User: What is the target, and where is its site? Here are the starting sequences.

Target: MAFYRPILEPYSLTYTQYIILLHLWENSSQNVKILGENVKLDSGTLTPVLKRMEKNGYITRTRNPKDERQVMINLTNQALSIKEKLLGDIADCYSNLGLSEQEYFDLLTQMDNLTNKIGGIINDEKII

Starting binder: SNLTEAEKDVRDEAHLRRIREILGDDMPPPVSNFIVALVQLARHLRKRGEATPEAVEQLAAYVRLAGVVGGLEPDEIEEIVELLEETAQ

Predicted structure:
Amino acid sequence: MAFYRPILEPYSLTYTQYIILLHLWENSSQNVKILGENVKLDSGTLTPVLKRMEKNGYITRTRNPKDERQVMINLTNQALSIKEKLLGDIADCYSNLGLSEQEYFDLLTQMDNLTNKIGGIINDEKII
Amino acid sequence: SNLTEAEKDVRDEAHLRRIREILGDDMPPPVSNFIVALVQLARHLRKRGEATPEAVEQLAAYVRLAGVVGGLEPDEIEEIVELLEETAQ
């Protein structure tokens, strides 16, 4: 059972959707292309995630009136209203591991680094 | 038992399906990707004749660390370790 699941499930959020919210809470209106770069997701992965978040009432997607090729992502009042409680509950999870938030994300980064090294050892025989 | 390598490949795919089921859909991707990579490394070492008990124990230790960081229950972590150990054989 995933560590965040009991905290995220009542809000109908996945971990990926939570990471998107973290970014949007810090950077209120955001271009979809730039959002994808910041959360390191390609458009094929990001678009279905955003559609579900919009269906669940957390974001809206609108075309930029100055450049209709750009899709802008905005937080709803629902997304803004859950911020403090959700961040507090997640921070308690880090604290239960004896970790700061930064230490937790540093460990995740090291896991990605090790995963890449393992891929090099195996010569990319579809590890992931 | 005396499985052929083709039979072990089928077993290994079943182990990976079970492991992905334990990890679930909302696990942080670095955790799930790392655990899967460790199991694939165990498979790689077996095929090279390099899956020594020491190497397998080291991979298991990394699975336990990642499992704690990902918030898995102890019995879930140990099930993944058992599947990794079987894959190494």

Expert: The target is SarZ, a helix-turn-helix transcriptional regulator from Lactobacillales. The site is largely helical, combining an N-terminal region around F3, Y4, R5 and Y15 with a mostly hydrophobic stretch from Y104 to I122. The starting binder is the initial baseline, and each trial is compared with the best design so far. All structures and binding outcomes here are computer predictions, not measurements.

User: The first trial is K8R/Q40E. Binder K8 has no stable partner, and Q40 rests against target I127. What happens?

Expert: Computed binding is about the same, so the baseline stays. R8 also has no partner, E40 only grazes target I122, and binder N33 leaves target I128. These contacts with the target's tail seem to matter little.

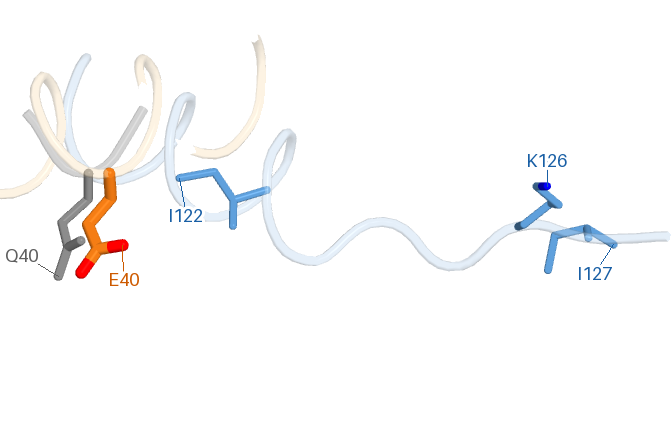
Q40E near target I122, K126 and I127, with the old side chain gray, the new one orange and target residues blue. In every panel, a dashed line is a polar contact in that particular model; only those that persist from model to model count as bonds in the text.

User: What about P28M/F34I/L38M? Loop residue P28 meets target Y4 and Y15. In helix 2, F34 lies against target M111, L114 and I118, while L38 brushes I118.

Expert: This set is expected to reduce affinity and is dropped. M28 adds target L108, M38 reaches L114 and I118, and I34 trades I118 for T115. The new contacts don't explain the decline, though losing a rigid proline or a broad aromatic ring could.

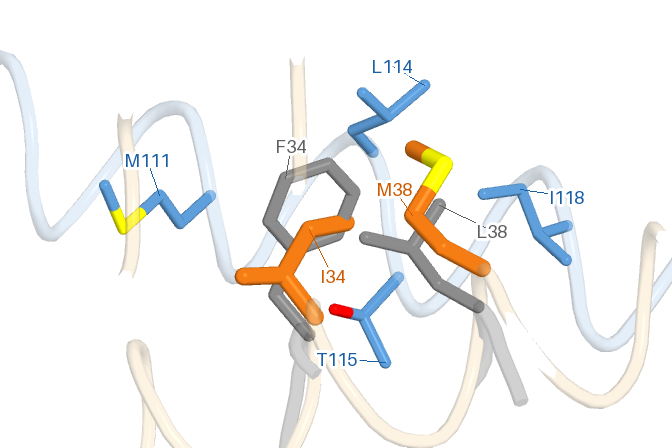
F34I and L38M beside target M111, L114, T115 and I118.

User: And L23V/F34W/L41Y? Binder L23 has no steady partner, F34 sits on its M111 patch, and L41 touches target I118 and I122.

Expert: Computed binding goes down, so the baseline holds. V23 makes no lasting contact, Y41 keeps both partners, and W34 adds target T115, but binder A66 loses M111. The larger tryptophan may crowd the patch, although its effect isn't isolated.

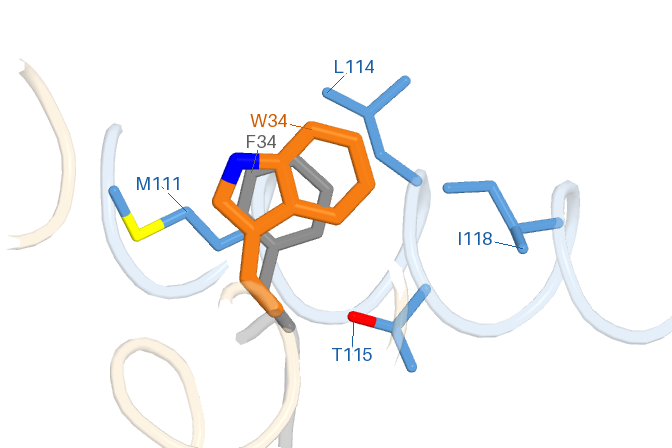
F34W with target M111, L114, T115 and I118.

User: Next is D26H/E76Q. Binder D26 skims target R5, T14 and Y15, and E76 hydrogen-bonds to the backbone of target M1.

Expert: Predicted affinity hardly moves, and neither mutation is kept. H26 leans on R5, while Q76 loses the hydrogen bond. A bond to a probably mobile chain end may be worth little.

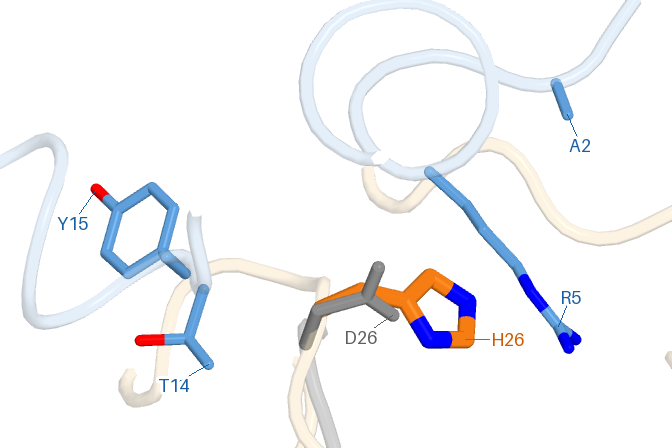
D26H near target A2, R5, T14 and Y15.

User: How does L23Y/A66S fare? L23 is without a regular partner, and A66, in binder helix 3, touches target M111.

Expert: There is no real change in computed binding, so the baseline stands. Y23 finds no partner, S66 only brushes M111, and the contacts with target I127 and I128 disappear. A small polar side chain seems tolerable at 66.

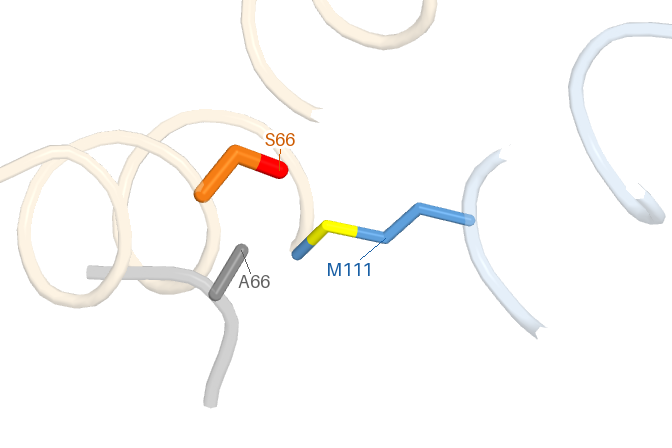
A66S next to target M111.

User: Consider P30E/A37L, both in helix 2. P30 touches target L108 and D112, and A37 faces target T115 and I118.

Expert: Computed binding goes up, and this becomes the baseline. Both positions keep their partners, and the backbone of binder V69 gains a hydrogen bond to target Y104, although F34 loses I118. Leucine plausibly fills the hydrophobic surface better than alanine. E30's part is unclear, since it sits by the similarly charged D112.

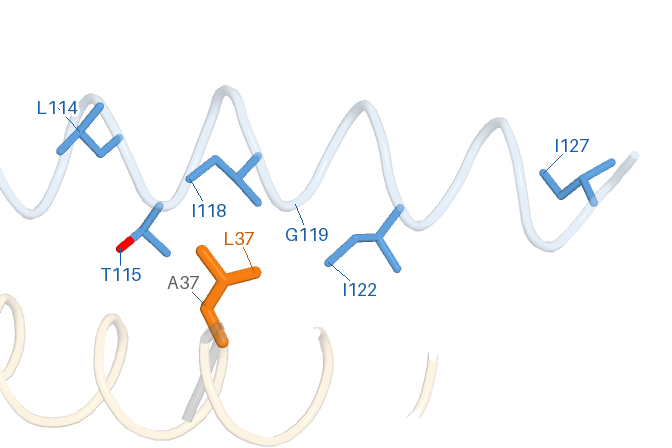
A37L among target L114, T115, I118, G119 and I122.

User: Then E30R/F34L/L37F? E30 lies against target L108 and D112, F34 against M111 and L114, and L37 against T115 and I118.

Expert: Computed binding goes down sharply, and the set is discarded. No reliable complex is predicted, so there are no contacts to interpret. Arginine might seem a natural match for D112, but altering three neighbouring turns of helix 2 may spoil the fit.

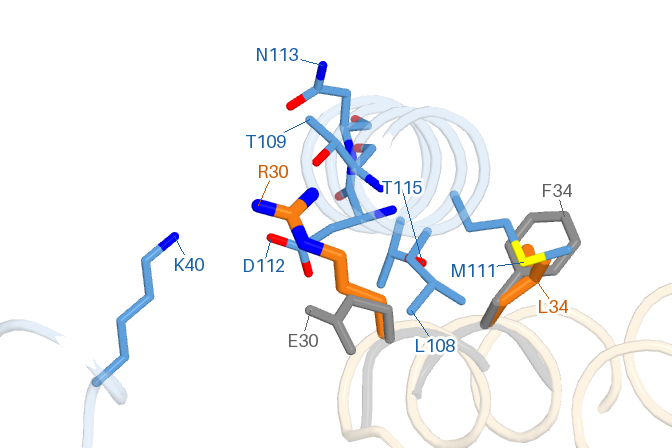
E30R and F34L overlaid on the baseline pose, near target L108, M111, D112 and T115.

User: What does L41Y/V69I do? L41 now touches target I122, while V69 meets target Y104, L107 and M111.

Expert: Modelled affinity stays about level, as does the baseline. Y41 adds target I118, I69 keeps valine's partners and backbone hydrogen bond, and binder V31 meets M111. Both positions appear to have room for a larger side chain.

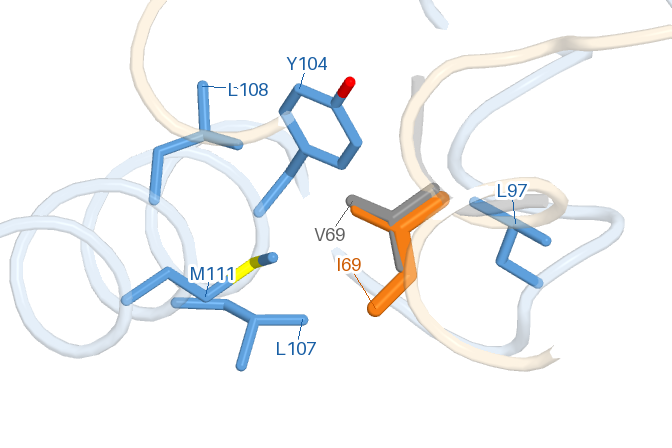
V69I beside target L97, Y104, L107, L108 and M111.

User: Take P28W/N33Q/F34W/L41M. P28 nestles against target Y4, Y15 and L108, and N33 grazes T115. F34 covers M111 and L114, and L41 meets I122.

Expert: These mutations are expected to reduce affinity greatly and are not kept. The binder shifts: W28 touches only target F3, Q33 has no partner, W34 moves toward L108 and D112, and M41 switches to I118. Binder E30 gains a salt bridge to target R5, but the hydrogen bond to Y104 is lost. The tryptophans may be too bulky for the original arrangement.

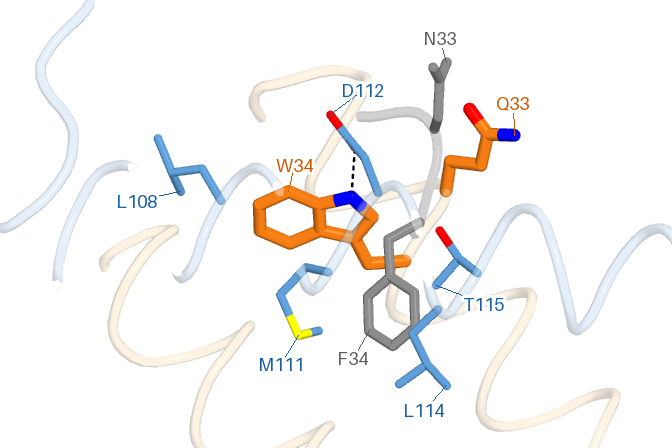
F34W and N33Q near target L108, M111, D112, L114 and T115.

User: And L37I/V69I/L72V? L37 touches target T115 and I118, V69 sits by Y104, L107 and M111, and loop residue L72 skims target A2.

Expert: The trio is expected to enhance affinity and becomes the baseline. I37 keeps its partners and adds target G119 and I122, while contacts at 69 and 72 are unchanged. Isoleucine's branching may suit the hollow that a glycine leaves on a helix. That makes I37 the likeliest contributor, though it is not tested alone.

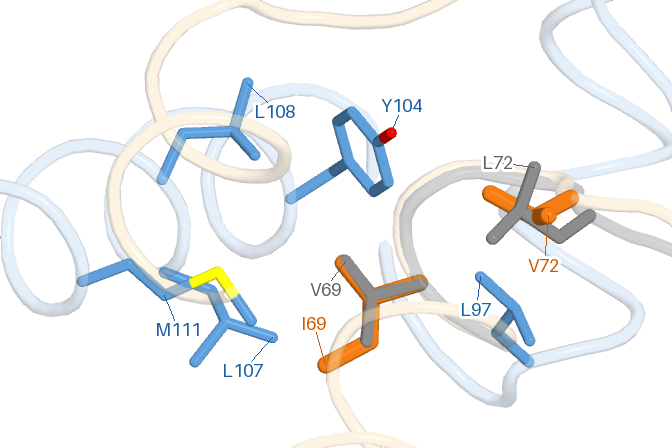
V69I and L72V, with target Y104, L107, L108 and M111 drawn.

User: What follows from D26M/E30N/G70L/G71K? D26 now forms a salt bridge with target R5, and E30 touches L108 and D112. G70 grazes target F3, Y4 and Y104, and G71 shares a backbone hydrogen bond with F3.

Expert: Computed binding goes down steeply, with no trustworthy placement of the binder, so the baseline stays. The acidic partner for R5 is gone, and both glycines acquire long side chains. Glycine allows close approach and tight turns, so crowding is a plausible cause.

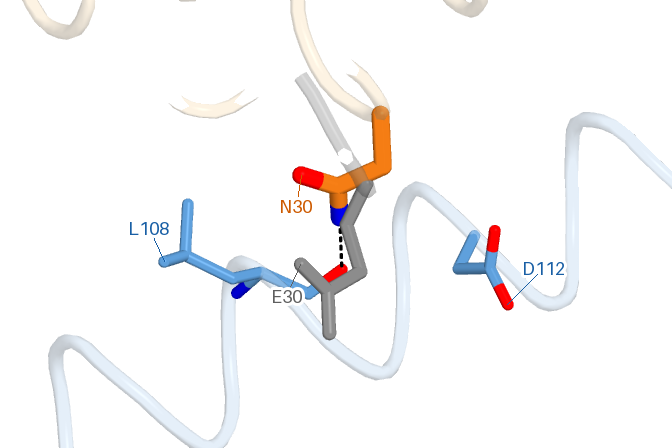
E30N beside target L108 and D112.

User: How about D26E/V31F/G70Y? D26 pairs with target R5, V31 lightly touches L108 and M111, and G70 lies near F3, Y4 and Y104.

Expert: A large drop in affinity is predicted, and the set is rejected. Again no dependable complex emerges. D26E preserves the charge, so suspicion falls more on the aromatic rings at 31 and 70, where space may be short.

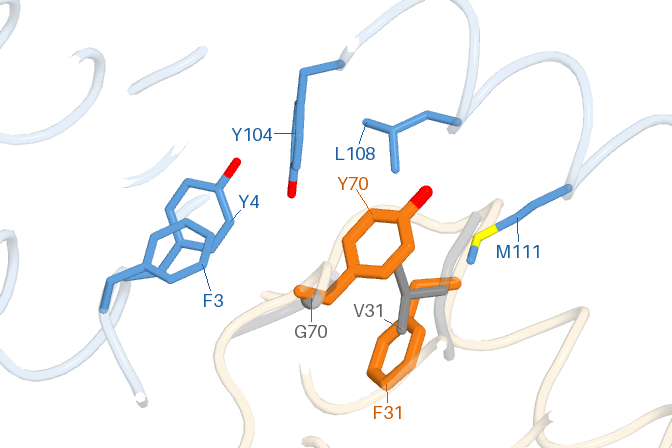
G70Y and V31F overlaid on the baseline pose, among target F3, Y4, Y104, L108 and M111.

User: Now L38P/A66D/E73F. L38 brushes target I118, A66 brushes M111, and loop residue E73 rests on target A2.

Expert: Here computed binding goes down a long way, and nothing carries forward. With the binder's position unresolved, only general chemistry offers reasons: proline can break helix 2, and aspartate puts a charge beside hydrophobic M111. F73's effect can't be separated from these.

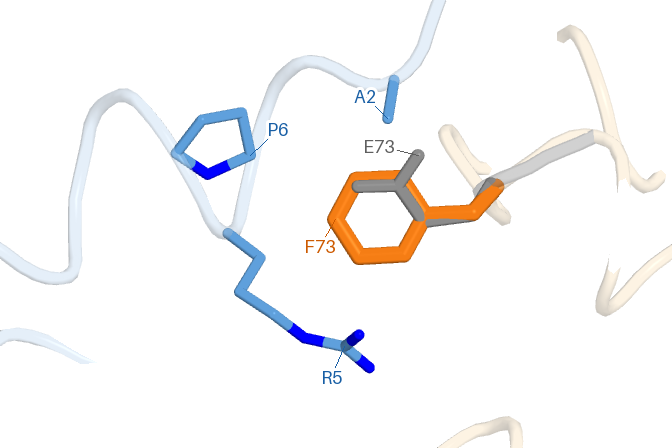
E73F overlaid on the baseline pose, near target A2, R5 and P6.

User: What of K8R/M27G/L41Y/E73Y? K8 lacks a steady partner, M27 skims target Y4 and Y15, L41 touches I118 and I122, and E73 touches A2.

Expert: Computed binding goes up, giving a new baseline. Y73 adds target R5, perhaps laying its ring against the arginine, and binder R48 meets target E125. Contacts at 8, 27 and 41 are unchanged. K8R and L41Y each appear in earlier neutral trials, which points tentatively to Y73 or to extra loop flexibility from G27.

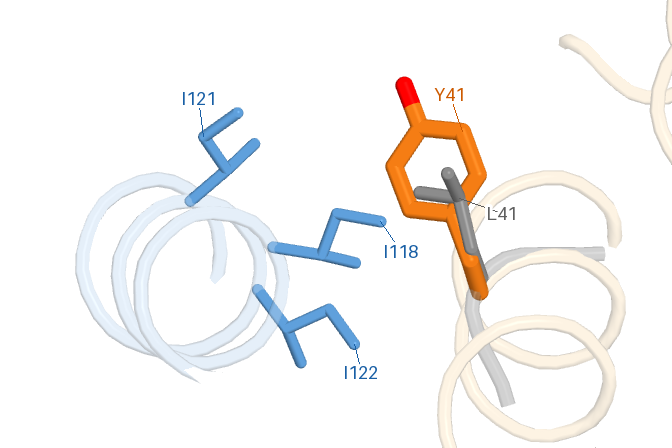
L41Y against target I118, I121 and I122.

User: Next comes F34L/Y41V/G71F. F34 covers target M111 and L114, Y41 covers I118 and I122, and G71 has its backbone bond to F3.

Expert: The combination is expected to reduce affinity, so the baseline remains. F71 touches target F3, Y4, C93, Y94, L97 and Y104, and its backbone bond moves to A2. L34 keeps its partners, but V41 loses I118, binder D25 loses its backbone bond to target Y15, and R48 leaves E125. Thinner packing along helix 2 and displaced loops may outweigh the new contacts.

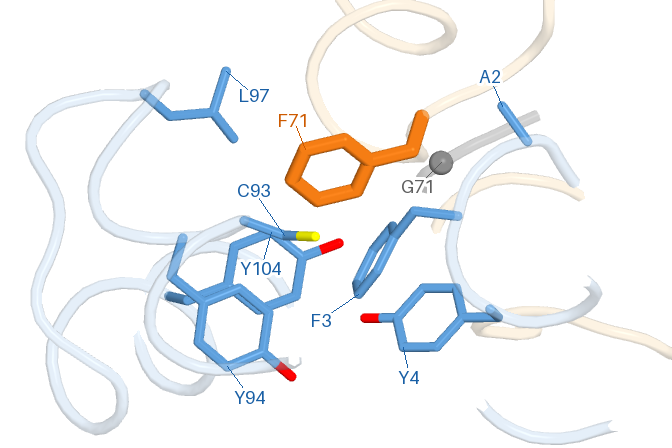
G71F among target F3, Y4, C93, Y94, L97 and Y104.

User: And D25T/Y41F/G71L? D25 hydrogen-bonds to target T14 and T16 and, backbone to backbone, to Y15. Y41 lies on I118 and I122, and G71 bonds to F3.

Expert: Computed binding goes down markedly, and the set is dropped. T25 has no stable contact, and L71 touches target M1, F3, Y4 and C93 but loses the backbone bond. F41 keeps its partners, while binder Y73 swaps A2 for F3. Losing hydrogen bonds in both loops probably does the damage.

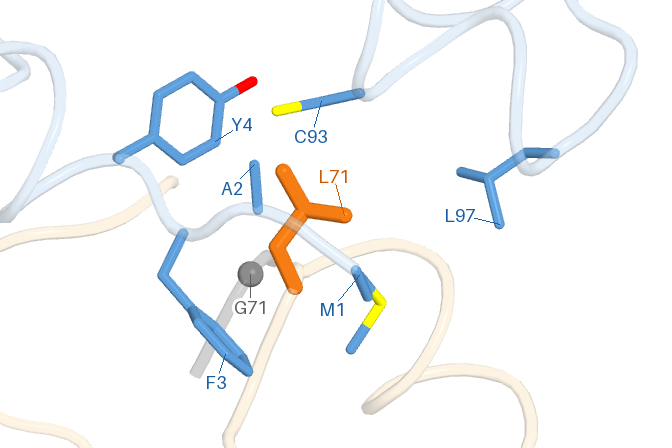
G71L near target M1, F3, Y4 and C93.

User: Which design is best overall, and what does this target want?

Expert: The best carries K8R/M27G/P30E/A37I/L41Y/V69I/L72V/E73Y. It has a confidently modelled interface and is predicted to bind far better than the start.

Final binder: SNLTEAERDVRDEAHLRRIREILGDDGPPEVSNFIVILVQYARHLRKRGEATPEAVEQLAAYVRLAGVIGGVYPDEIEEIVELLEETAQ

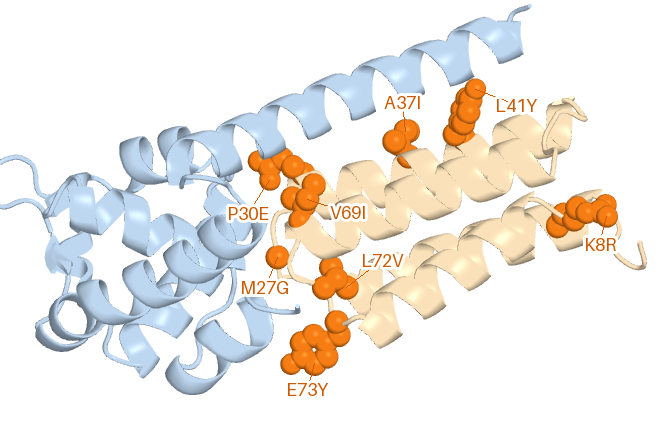
The whole final complex, with the target pale blue, the binder pale orange and side chains that differ from the start as orange spheres.

The predictions favor a well-fitted hydrophobic face on binder helix 2: F34 on target M111 and L114, isoleucine at 37 across T115, I118, G119 and I122, and a sizeable residue such as tyrosine at 41. Binder position 69 suits valine or isoleucine against target Y104, L107 and M111, and P28 fits against Y4 and Y15.

Polar contacts frame this core. Binder D25 hydrogen-bonds to target T14, Y15 and T16, and G71 to the backbone of F3. Binder D26, Y73 and E76 gather around target R5, while H44 and R48 meet E125.

The predictions disfavor sets that replace P28, F34 or D25, enlarge G70 or G71, or combine a proline in helix 2 with a charge at 66. Because the mutations come in groups, these individual preferences remain inferences, and extra contacts alone do not ensure stronger predicted binding.